# Minibinder mutations against the divalent cation tolerance protein

The target is the divalent cation tolerance protein from Alphaproteobacteria.

Target sequence: MSLPSPETALFHGEPAYRVAVQVPEADEARLRAAILAADSLKYGDYDSVTFTTQPGIQRYRSLGTGRNAPSGGVVEVPCAELAFLVPRDPAVLTQVLQAIHQVHPYEEPVVVVTEALRTRHVPGSVEDNPNKFWNRPEADWVPGDLRTAGPAGDKS

Starting binder: RRRPLTPAERRARLEELMESFFGEALAAGSPNSVDGIAEGFLAVFKEPDLQELIRARAAEVREEVLRQ

Backbone model:
């Protein structure tokens, strides 16, 4: 059963796959580079759209049936999650998953794929919306050292 | 179904990616990021001419980072 595809004056739905990969922090850049080499991760007027968490704690115990010796107990390692959306196209998904498996440091990477709906904004629909960044003063959302008129000056 | 990129299109895609990713590494001043990025590209762009391009560009960027 497919996900609904809601539509309003503000947005419409688009089918996608959501991919989430658990990865050590030291390997994140290599993983992200390989993913983007496989697909541009286009999202409307943007590409390269990914999200990486701060590291959490990945836990596992090696059973000794693969390359690692049995670990005796549960091992805890710092690990981030890198998540992104690819088009709902199995060939694209396969290429991206192949890139992940090529560069991921683990024998068994933790990779989850889910069918997803993503939303796409309707251009022009929110031009006067007071919550949008182009209608807000920089002081409300830009750190002081990045503001065009802040104490540190323009750093762009 | 996407069509495969032509060799020229694949090279152009790689050059775009290298500009973006190595630009990030230069801004961060991180030679280890340069190496990681290059390894990621090498895993996907297997053509020998593209492999040479990645390695050459990574070497240039790594030297520039170290000069900072």
């Amino acid at each position: 059963m497919s996900l609904p595809s809601p539509e309003t004056a503000l947005f419409h739905g688009e089918p996608a796959y959501r991919v989430a990969v658990q990865v050590p922090e030291a390997d994140e850049a290599r993983l992200r580079a390989a993913i983007l080499a496989a697909d541009s991760l286009k999202y409307g007027d943007y590409d390269s759209v990914t999200f990486t968490t701060q590291p959490g704690i990945q836990r596992y115990r090696s059973l000794g049936t693969g390359r690692n010796a049995p670990s005796g107990g549960v091992v805890e390692v710092p690990c981030a999650e890198l998540a992104f959306l690819v088009p709902r196209d199995p060939a694209v998904l396969t290429q991206v998953l192949q890139a992940i498996h090529q560069v991921h440091p683990y024998e068994e990477p933790v990779v989850v794929v889910t069918e997803a709906l993503r939303t796409r904004h309707v251009p022009g629909s929110v031009e006067d919306n007071p919550n949008k960044f182009w209608n807000r003063p920089e002081a409300d959302w830009v750190p002081g050292d990045l503001r065009t008129a802040g104490p540190a000056g323009d750093k762009s | 179904r996407r069509r495969p990129l032509t060799p020229a299109e694949r090279r152009a895609r790689l050059e775009e990616l290298m500009e973006s990713f190595f630009g990030e590494a230069l801004a961060a001043g991180s030679p280890n990021s340069v190496d990681g990025i290059a390894e990621g590209f090498l895993a996907v762009f297997k053509e020998p001419d593209l492999q040479e391009l990645i390695r050459a560009r990574a070497a240039e960027v790594r030297e520039e980072v170290l000069r900072q």

All structures and effects on binding described here are computed predictions, not measurements.

## V44→T

In the starting design, V44 on the binder's second helix rests against target A34, A37 and A38. The threonine mutant ranks far worse and has no reliable pose. Threonine is about the size of valine, so the likely problem is its hydroxyl, which would shed water to face alanine side chains that cannot hydrogen-bond.

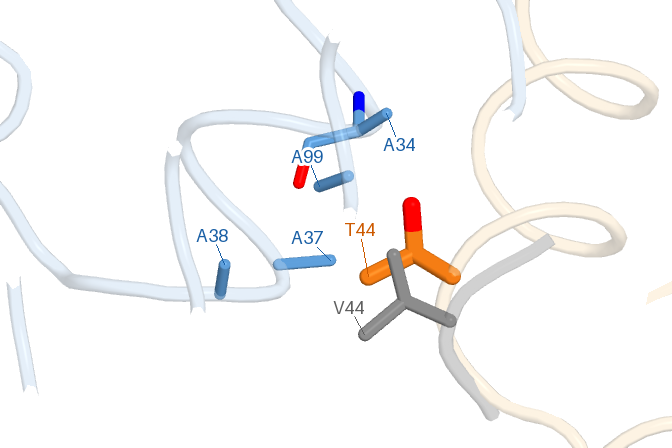
V44→T overlaid on the earlier pose, with the old side chain gray, the new one orange and target A34, A37, A38 and A99 blue. Only one of the repeated predictions is pictured each time, with dashes for its possible hydrogen bonds; a bond that most other predictions lack is treated as absent in the text.

## E39→W

Binder E39, also on helix 2, lies against target R30 and forms a salt bridge with it. Tryptophan brings a large predicted loss. The mutant cannot be placed with confidence, and either the missing charge or the added bulk could be responsible.

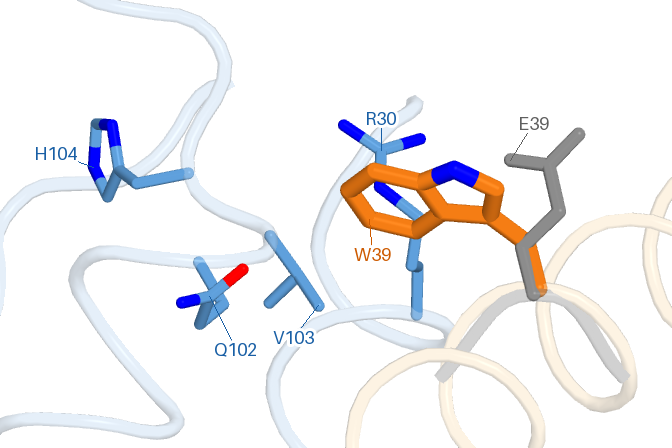
E39→W overlaid on the earlier pose, with target R30, Q102, V103 and H104.

## L17→S and F45→H

Binder L17 on helix 1 contacts target L36 and A37, while binder F45, in a loop, also meets A37. With both mutations, predicted affinity is far lower. No dependable pose emerges. More polar side chains probably weaken the nonpolar cover around A37, though the two effects cannot be separated.

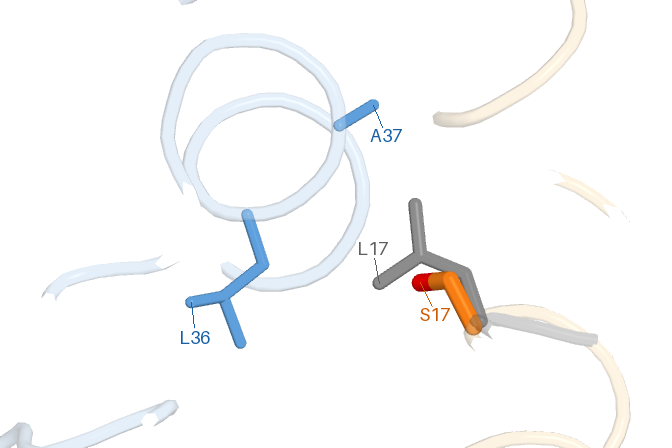
L17→S overlaid on the earlier pose, with target L36 and A37.

## L17→F

This mutant changes only L17, the binder's contact with target L36 and A37. Phenylalanine is expected to hurt badly, and the binding mode becomes uncertain. Hydrophobicity alone seems insufficient: a larger, flat ring may not fit where branched leucine does.

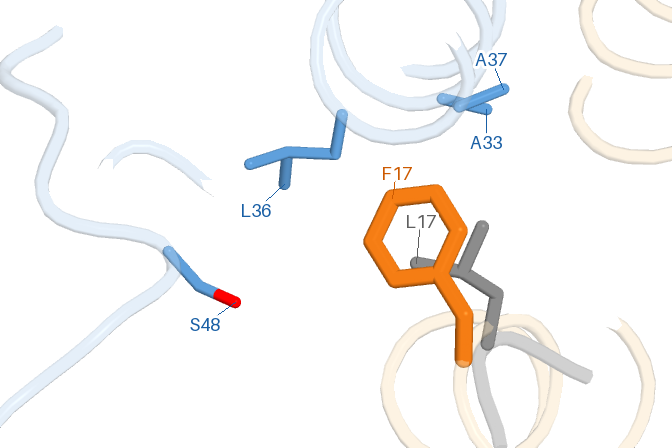
L17→F overlaid on the earlier pose, with target A33, L36, A37 and S48.

## R1→H and S33→M

Neither R1 at the binder's N-terminus nor S33 on its second helix has a consistent target contact. The double mutant ranks better and becomes the current lead. H1 grazes target D89, and M33 settles against target A29. Methionine may extend the nonpolar interface, but neither mutation is tested alone, so the gain belongs to the pair.

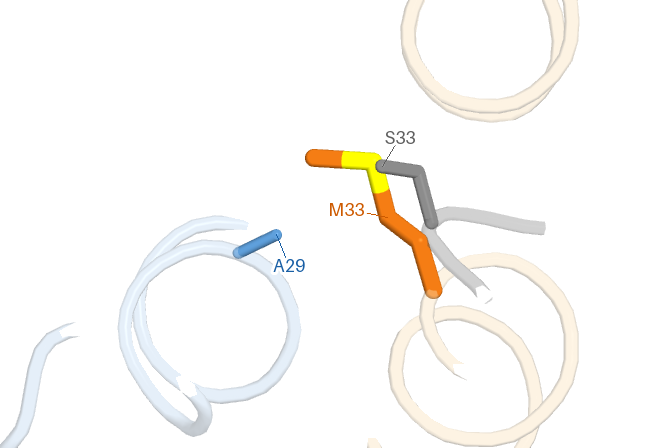
S33→M beside target A29.

## A43→L

Binder A43 on helix 2 only brushes target Q102 and V103. Leucine ranks far below the current lead and yields no trustworthy pose. A light contact need not imply spare room, and the larger side chain may crowd the target.

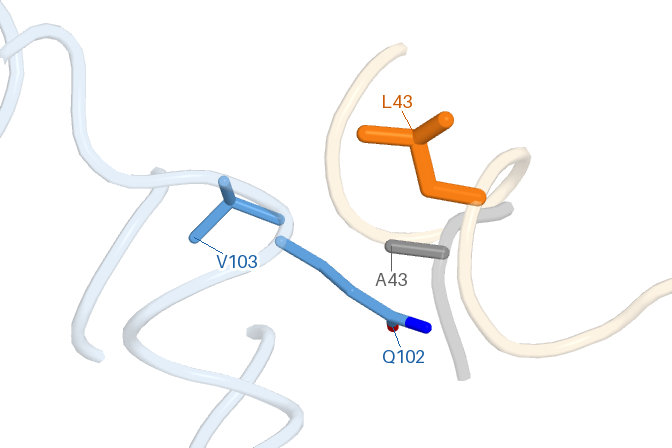
A43→L with target Q102 and V103.

## F21→L

F21 on the binder's first helix sits against target R32, A33 and L36. Leucine gives a large predicted gain and is carried forward. L21 keeps A33 and L36 but no longer leans on R32. Elsewhere, binder I37 now meets target A33, and binder R13 gains hydrogen bonds to the backbone of target A37 and A38. The smaller side chain plausibly lets both helices seat more snugly.

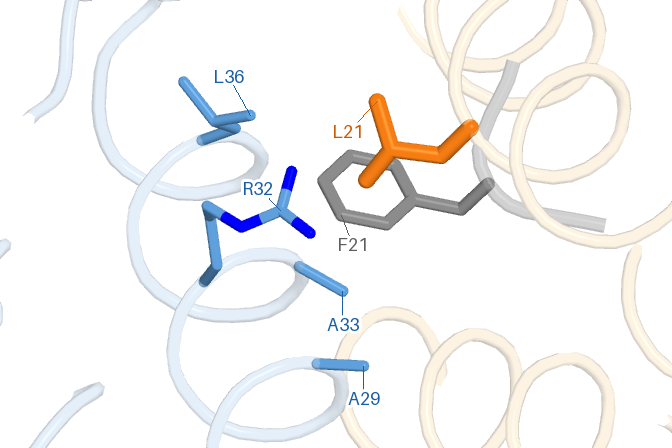
F21→L with target A29, R32, A33 and L36.

## V44→F

In the current lead, binder V44 contacts target A34 and A37. Predicted affinity is much lower with phenylalanine, and no clear pose is found. The ring is probably too large for a spot so close to the target helix. Together with the threonine mutant, this suggests that both size and polarity matter.

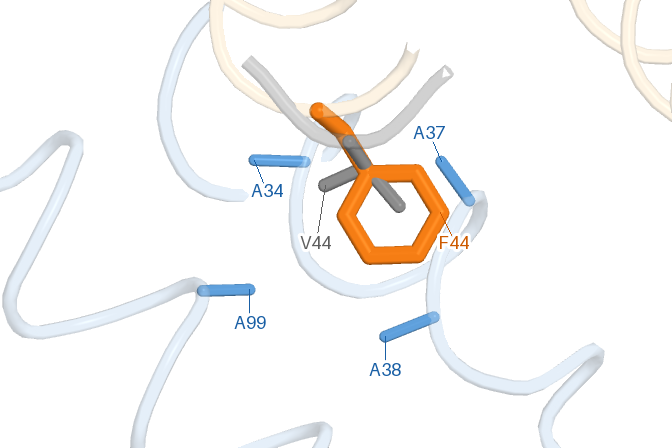
V44→F with target A34, A37, A38 and A99.

## F41→K

Binder F41 on helix 2 covers target A33. The lysine mutant ranks far worse, with its placement unresolved. Lysine likely puts a charge in nonpolar surroundings, and losing the ring may also loosen the binder's own core.

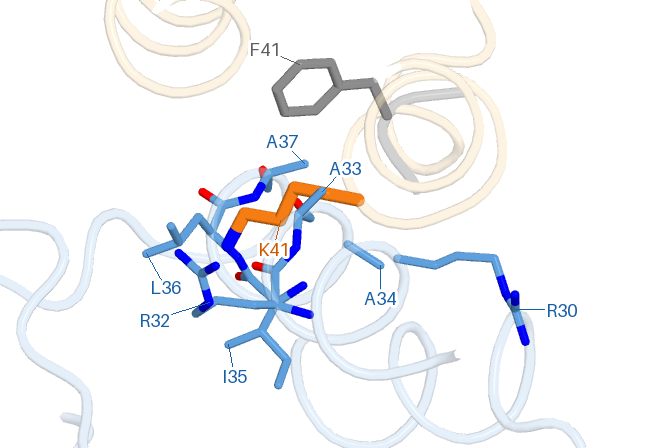
F41→K overlaid on the earlier pose, with target A33 and neighbors including R30, L36 and A37.

## R2→N

R2, in the binder's N-terminal loop, forms a salt bridge with target D39. Asparagine leaves predicted affinity about the same, so the current lead keeps R2. N2 hydrogen-bonds to target D89 instead, while binder R13 trades its bonds to the backbone of target A37 and A38 for contact with target S40. These exchanges may roughly cancel, suggesting that the salt bridge is replaceable.

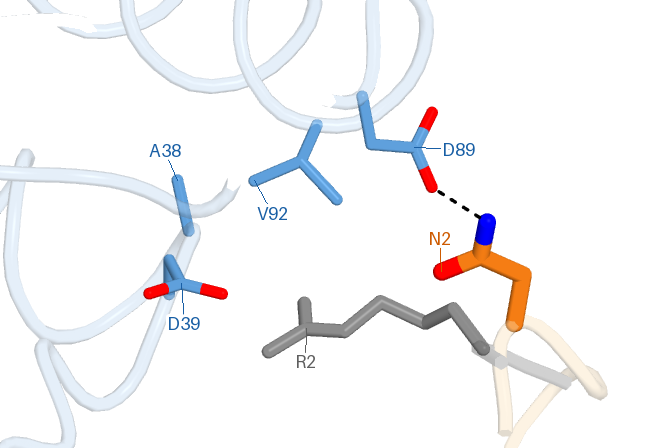
R2→N with target A38, D39, D89 and V92.

## R13→N

From helix 1, binder R13 hydrogen-bonds to the backbone of target L36, A37 and A38. Asparagine is expected to help, and this mutant becomes the current lead. N13 makes no lasting target contact, so the contacts do not explain the gain. One possibility is that immobilizing and desolvating a long arginine costs more than its hydrogen bonds return.

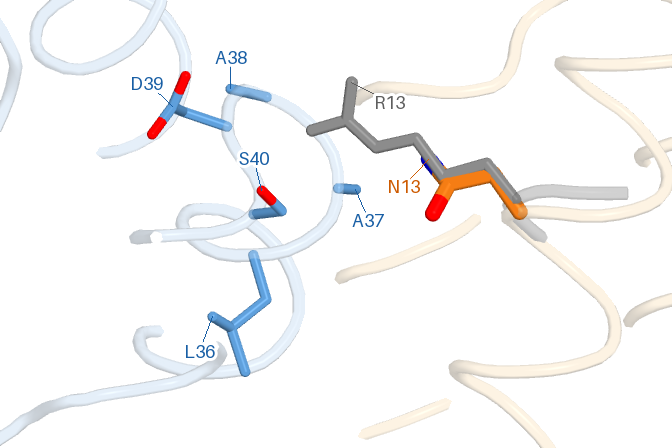
R13→N with target L36, A37, A38, D39 and S40.

## V44→S

Binder V44 still rests on target A34 and A37. Serine causes a large predicted loss. It only skims those residues and target A99, probably because it is too short and polar to cover them. Like the threonine and phenylalanine mutants, it points to a need for a compact nonpolar side chain.

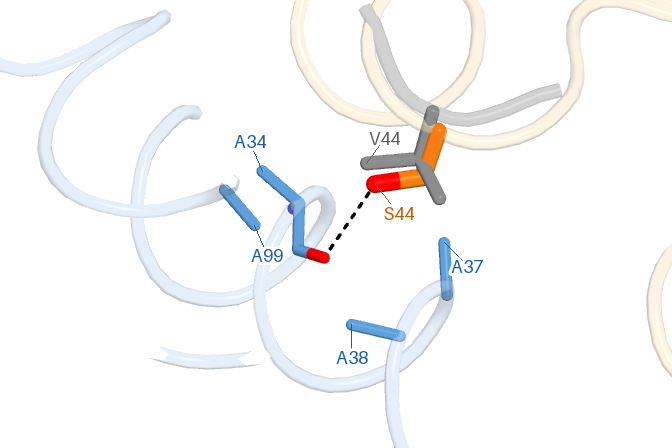
V44→S with target A34, A37, A38 and A99.

## F41→Q

Here glutamine replaces the binder ring that lies over target A33. The mutant ranks far worse, and Q41 hardly reaches A33. Since neutral glutamine and charged lysine both fare poorly, the loss of hydrophobic bulk is the likelier shared cause.

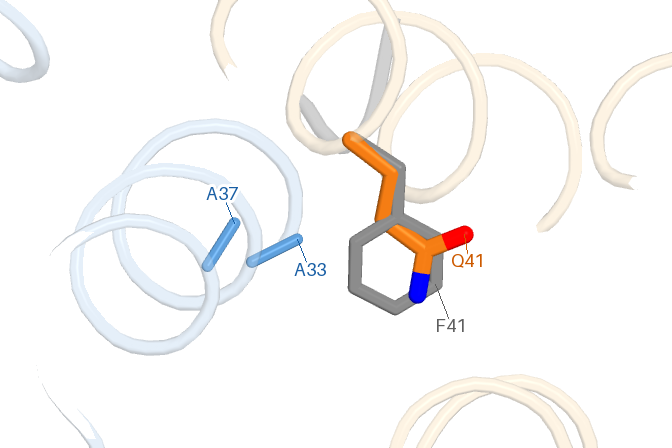
F41→Q with target A33 and A37.

## G40→S and A43→Y

On binder helix 2, G40 lightly touches target R30, A33, A34 and V103, and A43 grazes target Q102 and V103. Together the mutations are expected to hurt substantially.

S40 hydrogen-bonds to the backbone of target R30 and presses against R30, A33 and A34, while Y43 lies against target Q102. Binder M33 and I37 gain contact with target A29. However, binder L21, E39 and V44 lose their packing against target L36, R30 and A34, respectively. The added bulk may tilt the binder away from its established contacts, though neither mutation can be blamed individually.

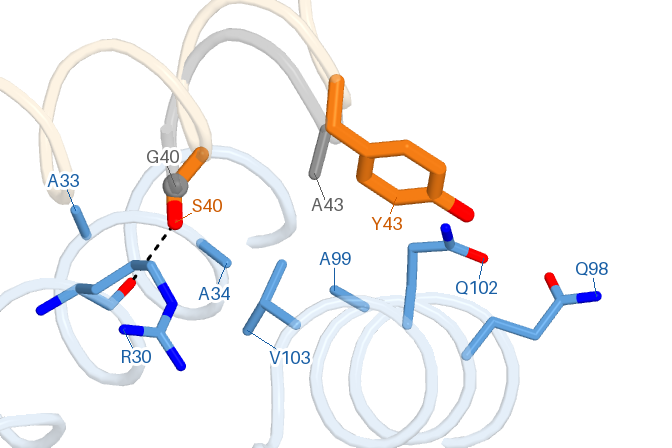
G40→S and A43→Y with target residues including R30, A33, A34, Q102 and V103.

## E39→P

In the current lead, binder E39 lies along target R30. Predicted affinity falls sharply with proline. P39 still contacts R30, so the contacts alone do not account for the loss. Proline may distort helix 2 and, like tryptophan, it removes a negative charge beside the target arginine.

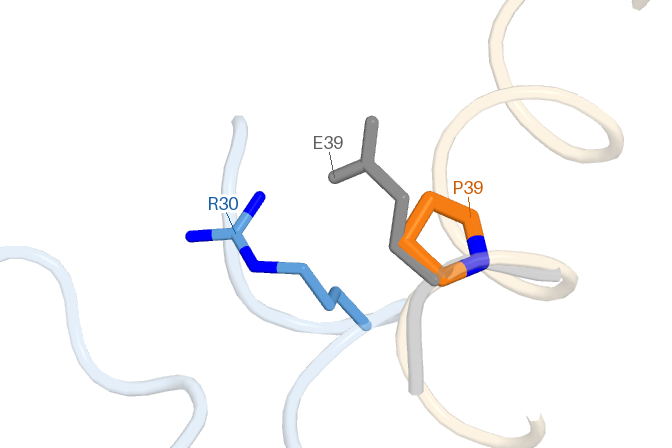
E39→P beside target R30.

## G36→F

Binder G36 on helix 2 makes only glancing contact with target R30. The phenylalanine mutant ranks far worse and lacks a convincing pose. Glycine probably allows a close approach that a large ring obstructs.

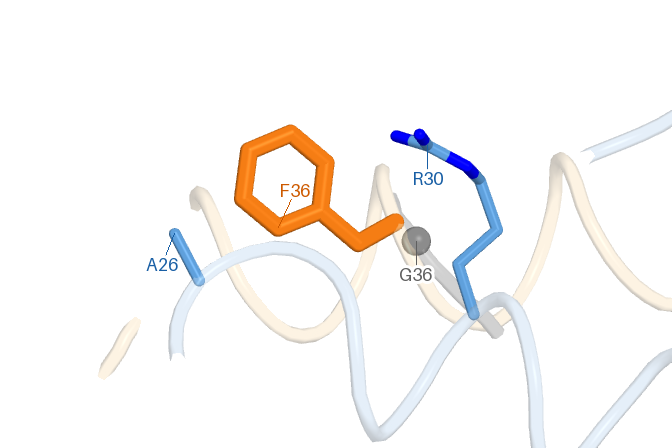
G36→F with target A26 and R30.

## R1→H, R13→N, F21→L and S33→M combined

The best design overall carries these four mutations. It ranks far better than the start, and its interface is predicted with confidence.

Final binder: HRRPLTPAERRANLEELMESLFGEALAAGSPNMVDGIAEGFLAVFKEPDLQELIRARAAEVREEVLRQ

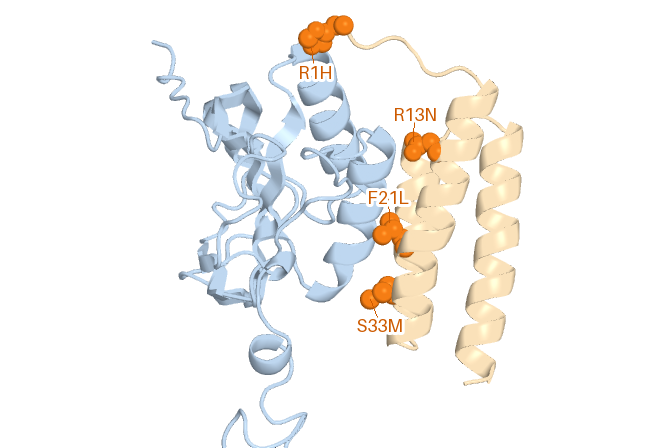
The final complex, with the target pale blue, the binder pale orange and the side chains of H1, N13, L21 and M33 as orange spheres.

## What the predictions favor

The predictions favor a closely fitted nonpolar surface over target A33, A34, L36 and A37. Binder helix 1 supplies L17 against L36 and A37, and L21 against A33 and L36. At both positions, leucine ranks far above phenylalanine. Binder I37 and F41 cover target A33, with position 41 preferring its hydrophobic ring to lysine or glutamine. Binder V44 meets target A34 and A37 and appears to need a compact, nonpolar side chain. Binder F45 adds cover at A37, although its contribution is not isolated.

Around this patch, binder E39 lies against target R30, and glutamate is favored over both replacements tried. Binder E24 forms an untested salt bridge with target R32, while the bridge from binder R2 to target D39 seems replaceable. Binder position 13 does better with asparagine than with a hydrogen-bonding arginine. Binder H1 and M33 are favored as a pair, though neither is a steady part of the final interface.

The predictions argue against polar substitutions in the nonpolar patch, proline at binder position 39, and bulky residues where helix 2 approaches the target. Binder G36, G40 and A43 are best kept small, with the caveat that G40 is changed only alongside A43.